Nanobody design against an arginine-rich helical surface

The site on this four helix bundle protein from Luteitalea posed a mixed chemical problem. Five of the target's arginines lay among leucines and isoleucines, across helices and their adjoining loops, so a binder had to accommodate positive charge and nonpolar surface side by side. All structures and binding effects described here were computed, and none was measured.

Target sequence: MSTQPRDLTERSLQFSRDLLLFIEREQERRVFPPRLLDQLMRAGTSIGAQNAEADSAISRKHLLSLRARALQEATETQYWLKVLASADRSDSAESIQKLTGQASELVAILTTCVKRLRGQ

Starting nanobody: QVQLQESGGGLVQAGGSLRLSCAASGSVSFIESAGWYRQAPGKQRELVAHSESPSLIDYADSVKGRFTISRDNAKNTVYLQMNSLKPEDTAVYYCNAFVILRSGSGRDYWGQGTQVTVSS

Here is the predicted structure of the unmutated complex.
Amino acid sequence: MSTQPRDLTERSLQFSRDLLLFIEREQERRVFPPRLLDQLMRAGTSIGAQNAEADSAISRKHLLSLRARALQEATETQYWLKVLASADRSDSAESIQKLTGQASELVAILTTCVKRLRGQ
Amino acid sequence: QVQLQESGGGLVQAGGSLRLSCAASGSVSFIESAGWYRQAPGKQRELVAHSESPSLIDYADSVKGRFTISRDNAKNTVYLQMNSLKPEDTAVYYCNAFVILRSGSGRDYWGQGTQVTVSS
């Protein structure tokens, strides 16, 4: 039984863990090109890396920059998951849909955070 | 459907301490940023402490070294530890938070306020 994430960093860490489990499984199955899975992994895990760095931001401008980078990575992750979904002819559809939902939630949250930080 | 509820106010003698609490309840995913404001009779409301992130905290000059803002993310609660209280600290204290809802949207909320009275 998992605990509810307590902040944005913890939430994006949970996404990274789910993504890594998915990628390990798909690498064993050989359904998708390895380079595509590598791109998804880099983008998806970078969301949390940027949010973790934001926990130590020293200014509002720096915090905004980091949240904006996290948003860019989440948007890229959505794209790679759409690519997988469009090419998928395996039993991976449910896992891809779950990850896509999580990535879309992160995009929504990060969009909200960026808009707030930009609002004077 | 989020409410912020302050508690911990009251009457205290000069030099004493109080700890204010602000609990967010309802459809809360997490608190993104939070702060404490106060309003004394006949005065404009002023910022006391603001936590934009765990590492980015601002205090009013009049409370630096005496007051500490902190959070407990597990309880969705924000605190203000007030030490070395002075009669000039007498005011209604208000909690403000930018809350990320379970839907992923975010909104600013204000509490109803709690009275702090410091007698000489």
């Amino acid at each position: 039984m998992s605990t509810q994430p307590r902040d944005l960093t913890e939430r994006s860490l949970q996404f990274s863990r789910d993504l890594l489990l998915f990628i390990e499984r798909e690498q064993e199955r050989r359904v998708f090109p390895p380079r595509l899975l590598d791109q998804l992994m880099r983008a998806g895990t970078s969301i949390g890396a940027q949010n973790a760095e934001a926990d130590s931001a020293i200014s509002r401008k720096h915090l905004l920059s980091l949240r904006a980078r996290a948003l860019q990575e989440a948007t890229e992750t959505q794209y790679w998951l759409k690519v997988l979904a469009s090419a998928d002819r395996s039993d991976s559809a449910e896992s891809i849909q779950k990850l896509t939902g999580q990535a879309s939630e992160l995009v929504a949250i990060l969009t909200t955070c960026v808009k707030r930080l930009r609002g004077q | 459907q989020v409410q912020l509820q302050e508690s911990g106010g009251g009457l205290v003698q000069a030099g004493g301490s109080l700890r204010l609490s602000c609990a967010a309840s309802g459809s809360v995913s997490f608190i993104e940023s939070a702060g404490w404001y106060r309003q004394a009779p006949g005065k404009q409301r002023e910022l006391v402490a603001h936590s934009e992130s765990p590492s980015l905290i601002d205090y009013a000059d009049s409370v630096k070294g005496r007051f500490t803002i902190s959070r407990d993310n597990a309880k969705n609660t924000v605190y203000l530890q007030m030490n070395s209280l002075k009669p000039e600290d007498t005011a209604v204290y208000y909690c403000n938070a930018f809350v990320i809802l379970r839907s992923g949207s975010g909104r600013d909320y204000w509490g109803q306020g709690t009275q702090v009275t410091v007698s000489s």

Residues are numbered sequentially along each chain, not by an antibody scheme. Target residues are labelled as such, and all others belong to the nanobody.

Round 1. F30E, in CDR1, was predicted to impair binding severely relative to the starting design. F30 had rested against target R6, D7 and L8, whereas the variant could not be placed reliably. Glutamate may have been a poor substitute because it removed a flat ring and brought negative charge near target D7.

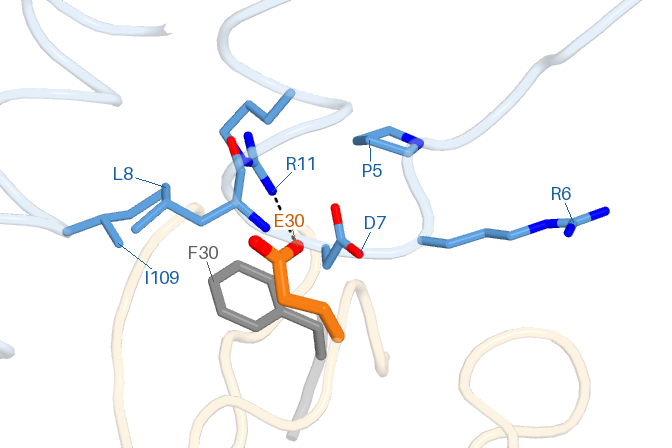
F30E beside target P5, R6, D7, L8, R11 and I109, with the old side chain gray, the new one orange and target residues blue. These views use one predicted model apiece and draw its polar contacts as dashes; the discussion ignores those that don't recur across predictions.

Round 2. R102H, in CDR3, left predicted binding about the same, and the starting design remained the current lead. R102 had only grazed target Q4, and histidine made no lasting contact, so little was at stake.

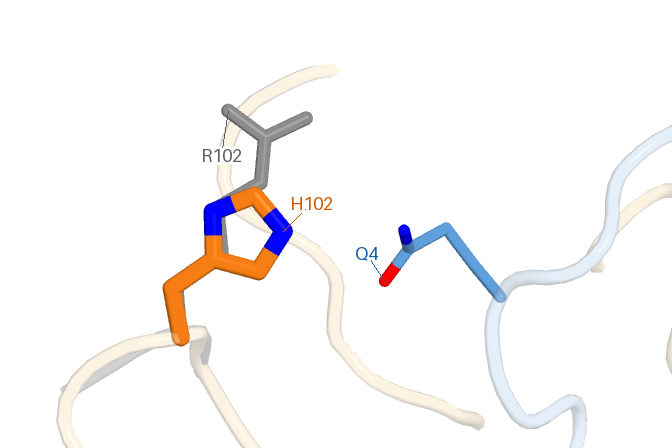
R102H near target Q4.

Round 3. F30H made the nanobody more likely to bind, by the model, and gave a new current lead. Histidine lay against target R6, D7 and L8 just as phenylalanine had, so the contacts alone did not explain the gain. Taken with round 1, the result suggested that this partly charged patch suited a polar ring better than either a nonpolar ring or a carboxylate.

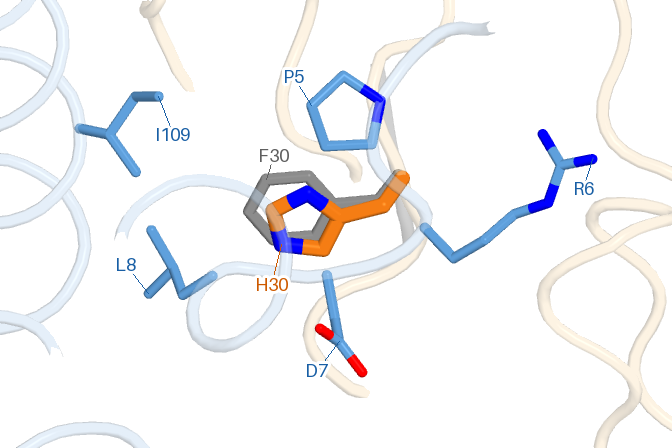
F30H with target P5, R6, D7, L8 and I109.

Round 4. S33E, in CDR1, improved predicted binding and was carried forward. Serine's hydrogen bond to target R116 gave way to a salt bridge and packing against that arginine. Nearby, E52 lost its own bridge to target R116 and shifted its packing from target L117 to target R60, while L56 moved from target R60 to target L63. The longer, charged side chain probably made a better partner for target R116.

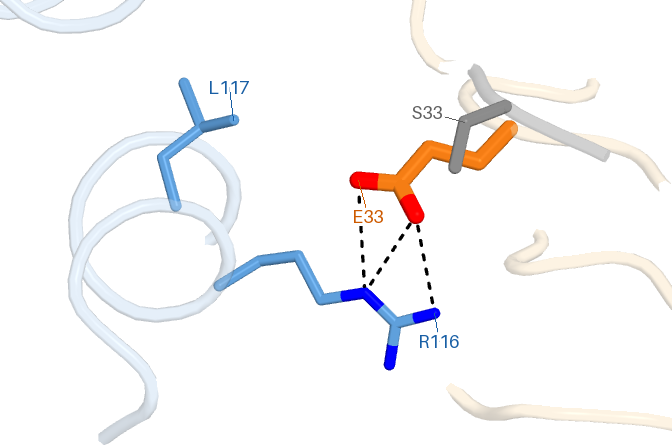
S33E beside target R116 and L117.

Round 5. S29K+E52N+S105P, spanning all three CDRs, greatly reduced predicted binding. In the current lead, S29 hydrogen-bonded to target R11, E52 formed a salt bridge with target R60, and S105 brushed target T112. The variant had no dependable binding geometry. Lysine near an arginine, a lost charge pair and a proline-constrained loop were all possible causes, but could not be separated.

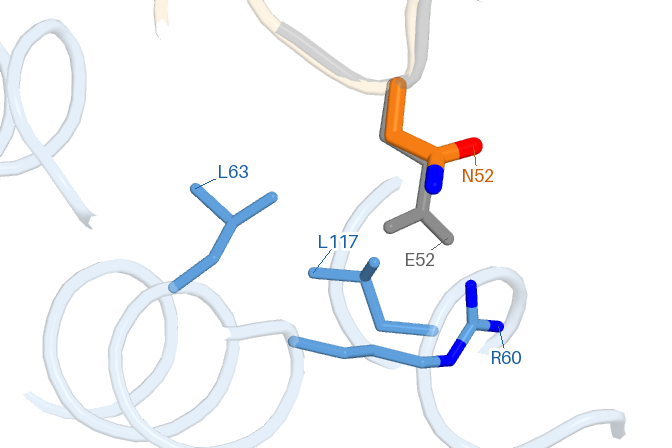
E52N near target R60, L63 and L117, with the variant overlaid on the earlier design's pose.

Round 6. With G106L, in CDR3, the design was far less likely to bind, by the model. Glycine had made only glancing contact with target T112, yet replacing it left the binding arrangement uncertain. The loop may have needed glycine's small size or its freedom to adopt unusual backbone angles.

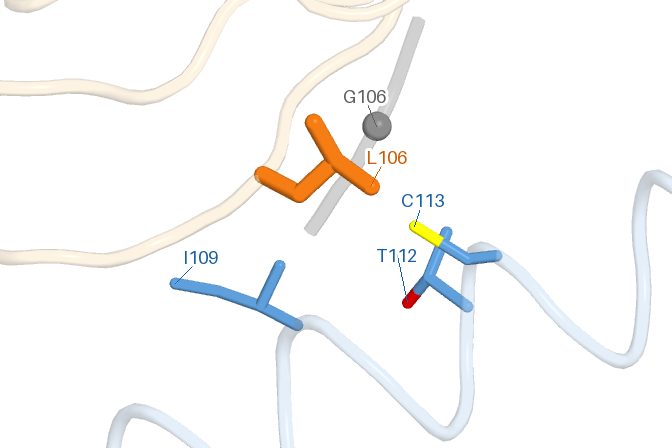
G106L with target I109, T112 and C113.

Round 7. G104I, in the same loop, was predicted to impair binding sharply. The backbone of G104 had hydrogen-bonded to target T112, and no convincing complex emerged with isoleucine. A bulky, branched residue plausibly disfavored the loop shape that allowed this bond.

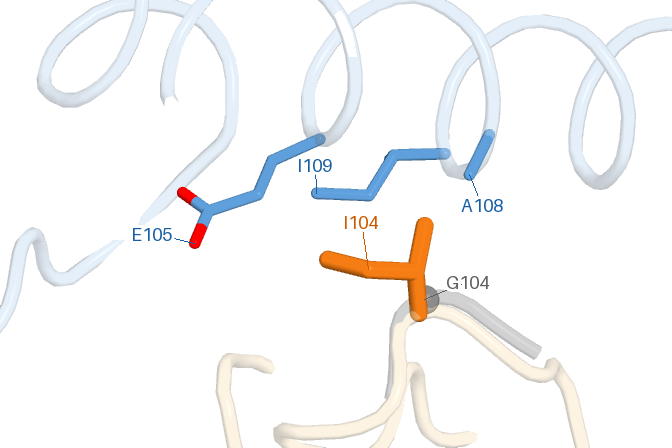
G104I near target E105, A108 and I109, superimposed on the earlier design's pose.

Round 8. L56F+I100F+D108Y caused a large drop in predicted binding. L56 in CDR2 had nestled against target I58, S59 and L63. In CDR3, I100 had met target I109, and D108 had formed a salt bridge with target R116. The variant could not be positioned with confidence. Three larger aromatic residues might have crowded the interface, and tyrosine lacked aspartate's charge, but no single swap could be blamed.

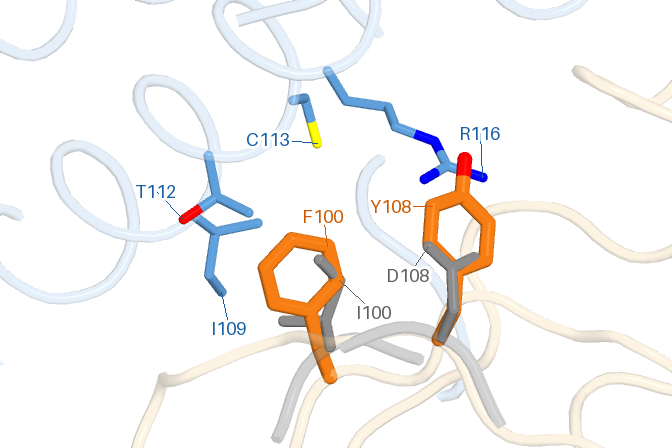
D108Y and I100F near target I109, T112, C113 and R116, overlaid on the earlier design's pose.

Round 9. E33D reduced predicted binding, so glutamate stayed. Aspartate preserved the salt bridge with target R116 but no longer packed against it, and the contacts of E52 and L56 shifted. Charge alone therefore seemed insufficient to explain glutamate's advantage, and its extra methylene probably supplied useful reach and packing.

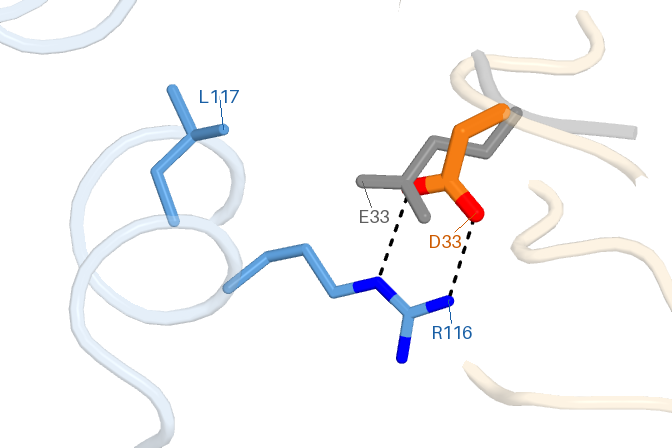
E33D beside target R116 and L117.

Round 10. G106Q left the nanobody much less likely to bind, by the model. Where glycine had scarcely reached target T112, glutamine hydrogen-bonded to it and leaned on target A108 and I109. However, the G104 backbone bond to target T112 disappeared, as did E33 packing on target R116 and a hydrogen bond from framework N73 to target D7. The new local contacts apparently came at the cost of the wider fit.

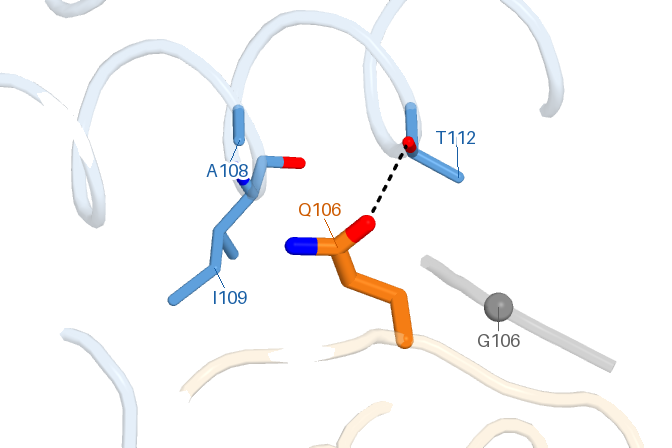
G106Q with target A108, I109 and T112.

Round 11. E52L+L101F+R102S was predicted to improve binding, and all three swaps entered the current lead. In CDR2, L52 gave up glutamate's salt bridge with target R60 but kept the packing there and extended it to target L63 and L117. F101 lightly touched target I109, where leucine had made no stable contact. S102 traded arginine's faint contact with target Q4 for a hydrogen bond to target R11, and N73 gained packing on target D7. Both the nonpolar coverage and the new bond could have helped, but neither was tested alone.

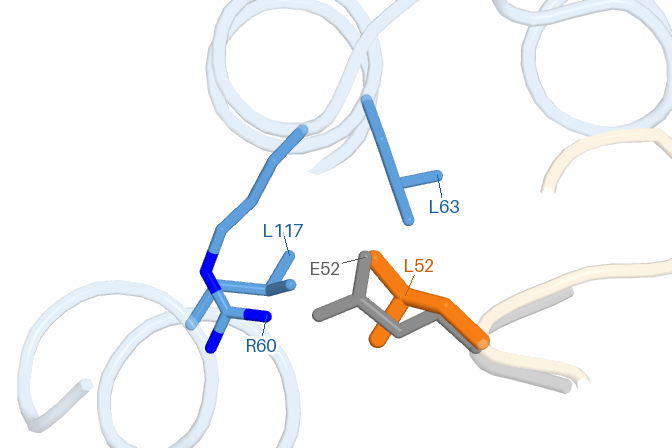
E52L beside target R60, L63 and L117.

Round 12. After D58N, in CDR2, predicted binding was essentially unchanged, and the swap was not retained. Neither residue engaged the target consistently, which fitted the indifference to charge at this position.

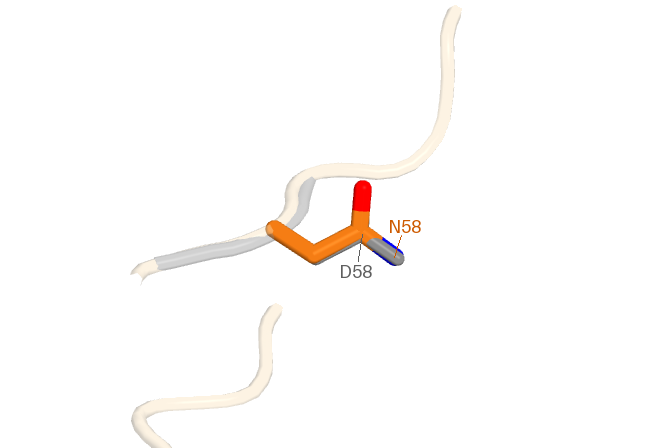
D58N, with no target residue close enough to be drawn.

Round 13. L52I made no appreciable difference to predicted binding, so leucine remained. Isoleucine only skimmed target R60, L63 and L117, the residues that leucine had packed against. The position seemed to tolerate either aliphatic shape despite the looser contact.

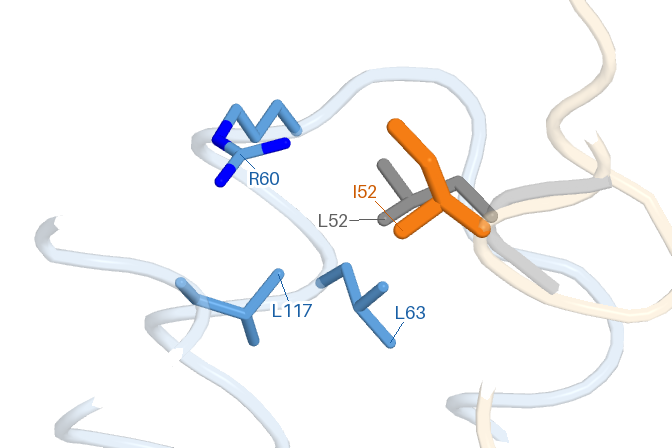
L52I with target R60, L63 and L117.

Round 14. The CDR2 swap S53G left the design about as likely to bind, by the model, and was set aside. Serine's marginal contacts with target A54 and L63 vanished. L56 also lost contact with target A57, while framework A74 gained one with target R6. The serine side chain appeared to contribute little.

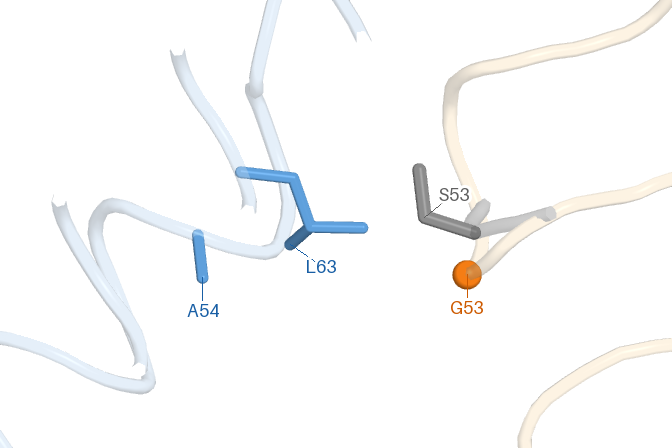
S53G near target A54 and L63.

Round 15. I100F on its own was predicted to impair binding. Phenylalanine kept isoleucine's contacts with target I109 and T112 and added target C113, while H30 gained packing on target R6. However, E33 stopped packing on target R116, N73 lost its packing on target D7, and S102 now bonded to target R11 through its backbone. The larger ring may have nudged the rest of the interface out of position.

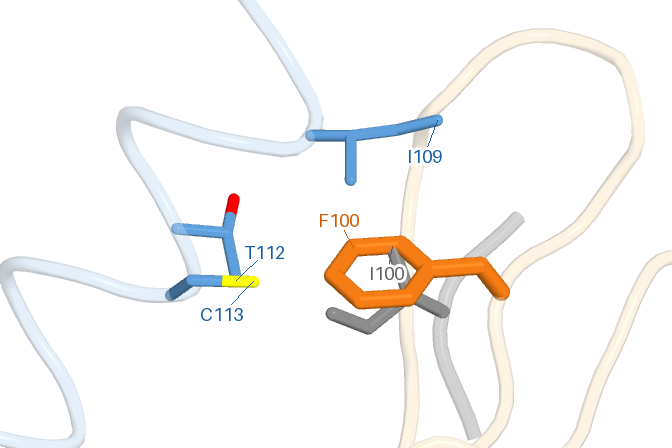
I100F beside target I109, T112 and C113.

Round 16. With S55T+S103F+G106I, predicted binding fell steeply. S55 in CDR2 had hydrogen-bonded to the backbone of target D55 and A57 and rested on target S56, whereas threonine kept only the bond to target A57. Position 103 still just grazed target A108. I106 pressed on target T112 more than glycine had, while F98 lost that contact and E32 lost its salt bridge with target R67. Rounds 6 and 10 made the glycine swap a likely contributor, though it was not isolated here.

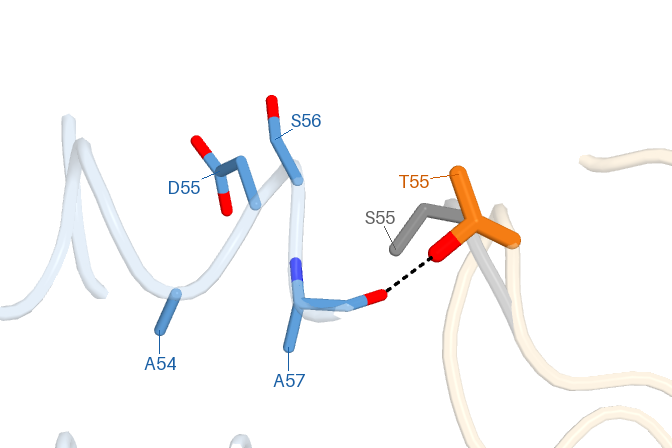
S55T with target A54, D55, S56 and A57.

Round 17. S55Q left predicted binding roughly level and was not adopted. Glutamine made only slight contact with target D55 and S56, without serine's hydrogen bonds, and N73 lost its packing on target D7. The contacts did not explain why these losses cost so little, but serine's bonds appeared dispensable.

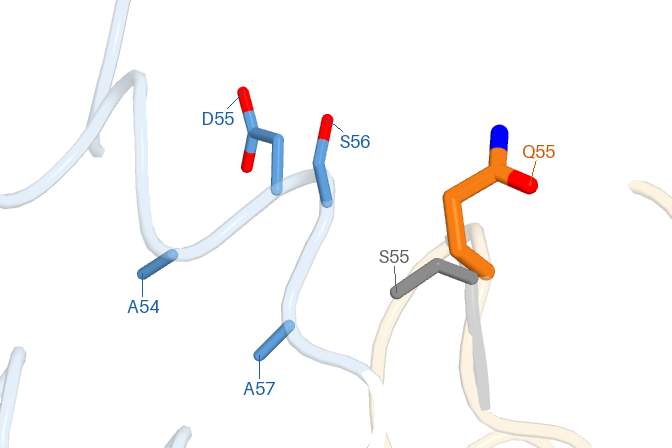
S55Q with target A54, D55, S56 and A57.

The best design overall came from round 11 and carried F30H+S33E+E52L+L101F+R102S. By the model, it was far more likely to bind than the starting nanobody, and its interface was predicted with confidence.

Final nanobody: QVQLQESGGGLVQAGGSLRLSCAASGSVSHIEEAGWYRQAPGKQRELVAHSLSPSLIDYADSVKGRFTISRDNAKNTVYLQMNSLKPEDTAVYYCNAFVIFSSGSGRDYWGQGTQVTVSS

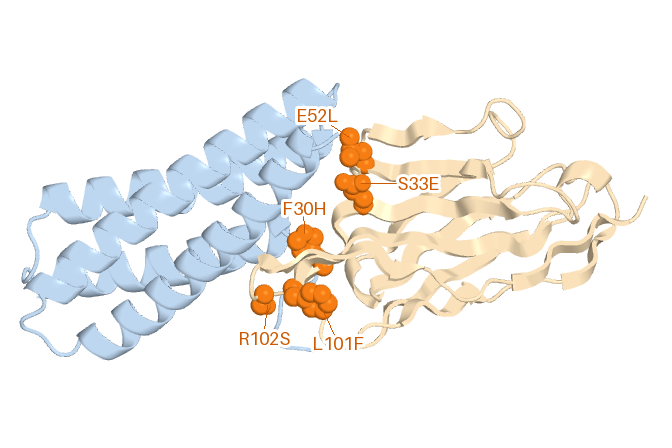
The whole final complex, with the target pale blue, the nanobody pale orange and side chains that differ from the start as orange spheres.

The predictions favored acidic side chains at particular arginines: E33 and D108 at target R116, with glutamate preferred to aspartate at 33, and E32, which was never varied, at target R67. Near target R60, L63 and L117, either leucine or isoleucine served at 52. They also favored a polar ring at 30 beside target D7. In the final model, S29 and S102 offered small hydrogen-bonding groups to target R11, while L56, F98 and I100 supplied nonpolar packing and framework N73 and N76 lay against target R6. The predictions argued against glutamate at 30, phenylalanine at 100 and replacing the glycines at 104 and 106 with larger residues, even when a swap added local contacts.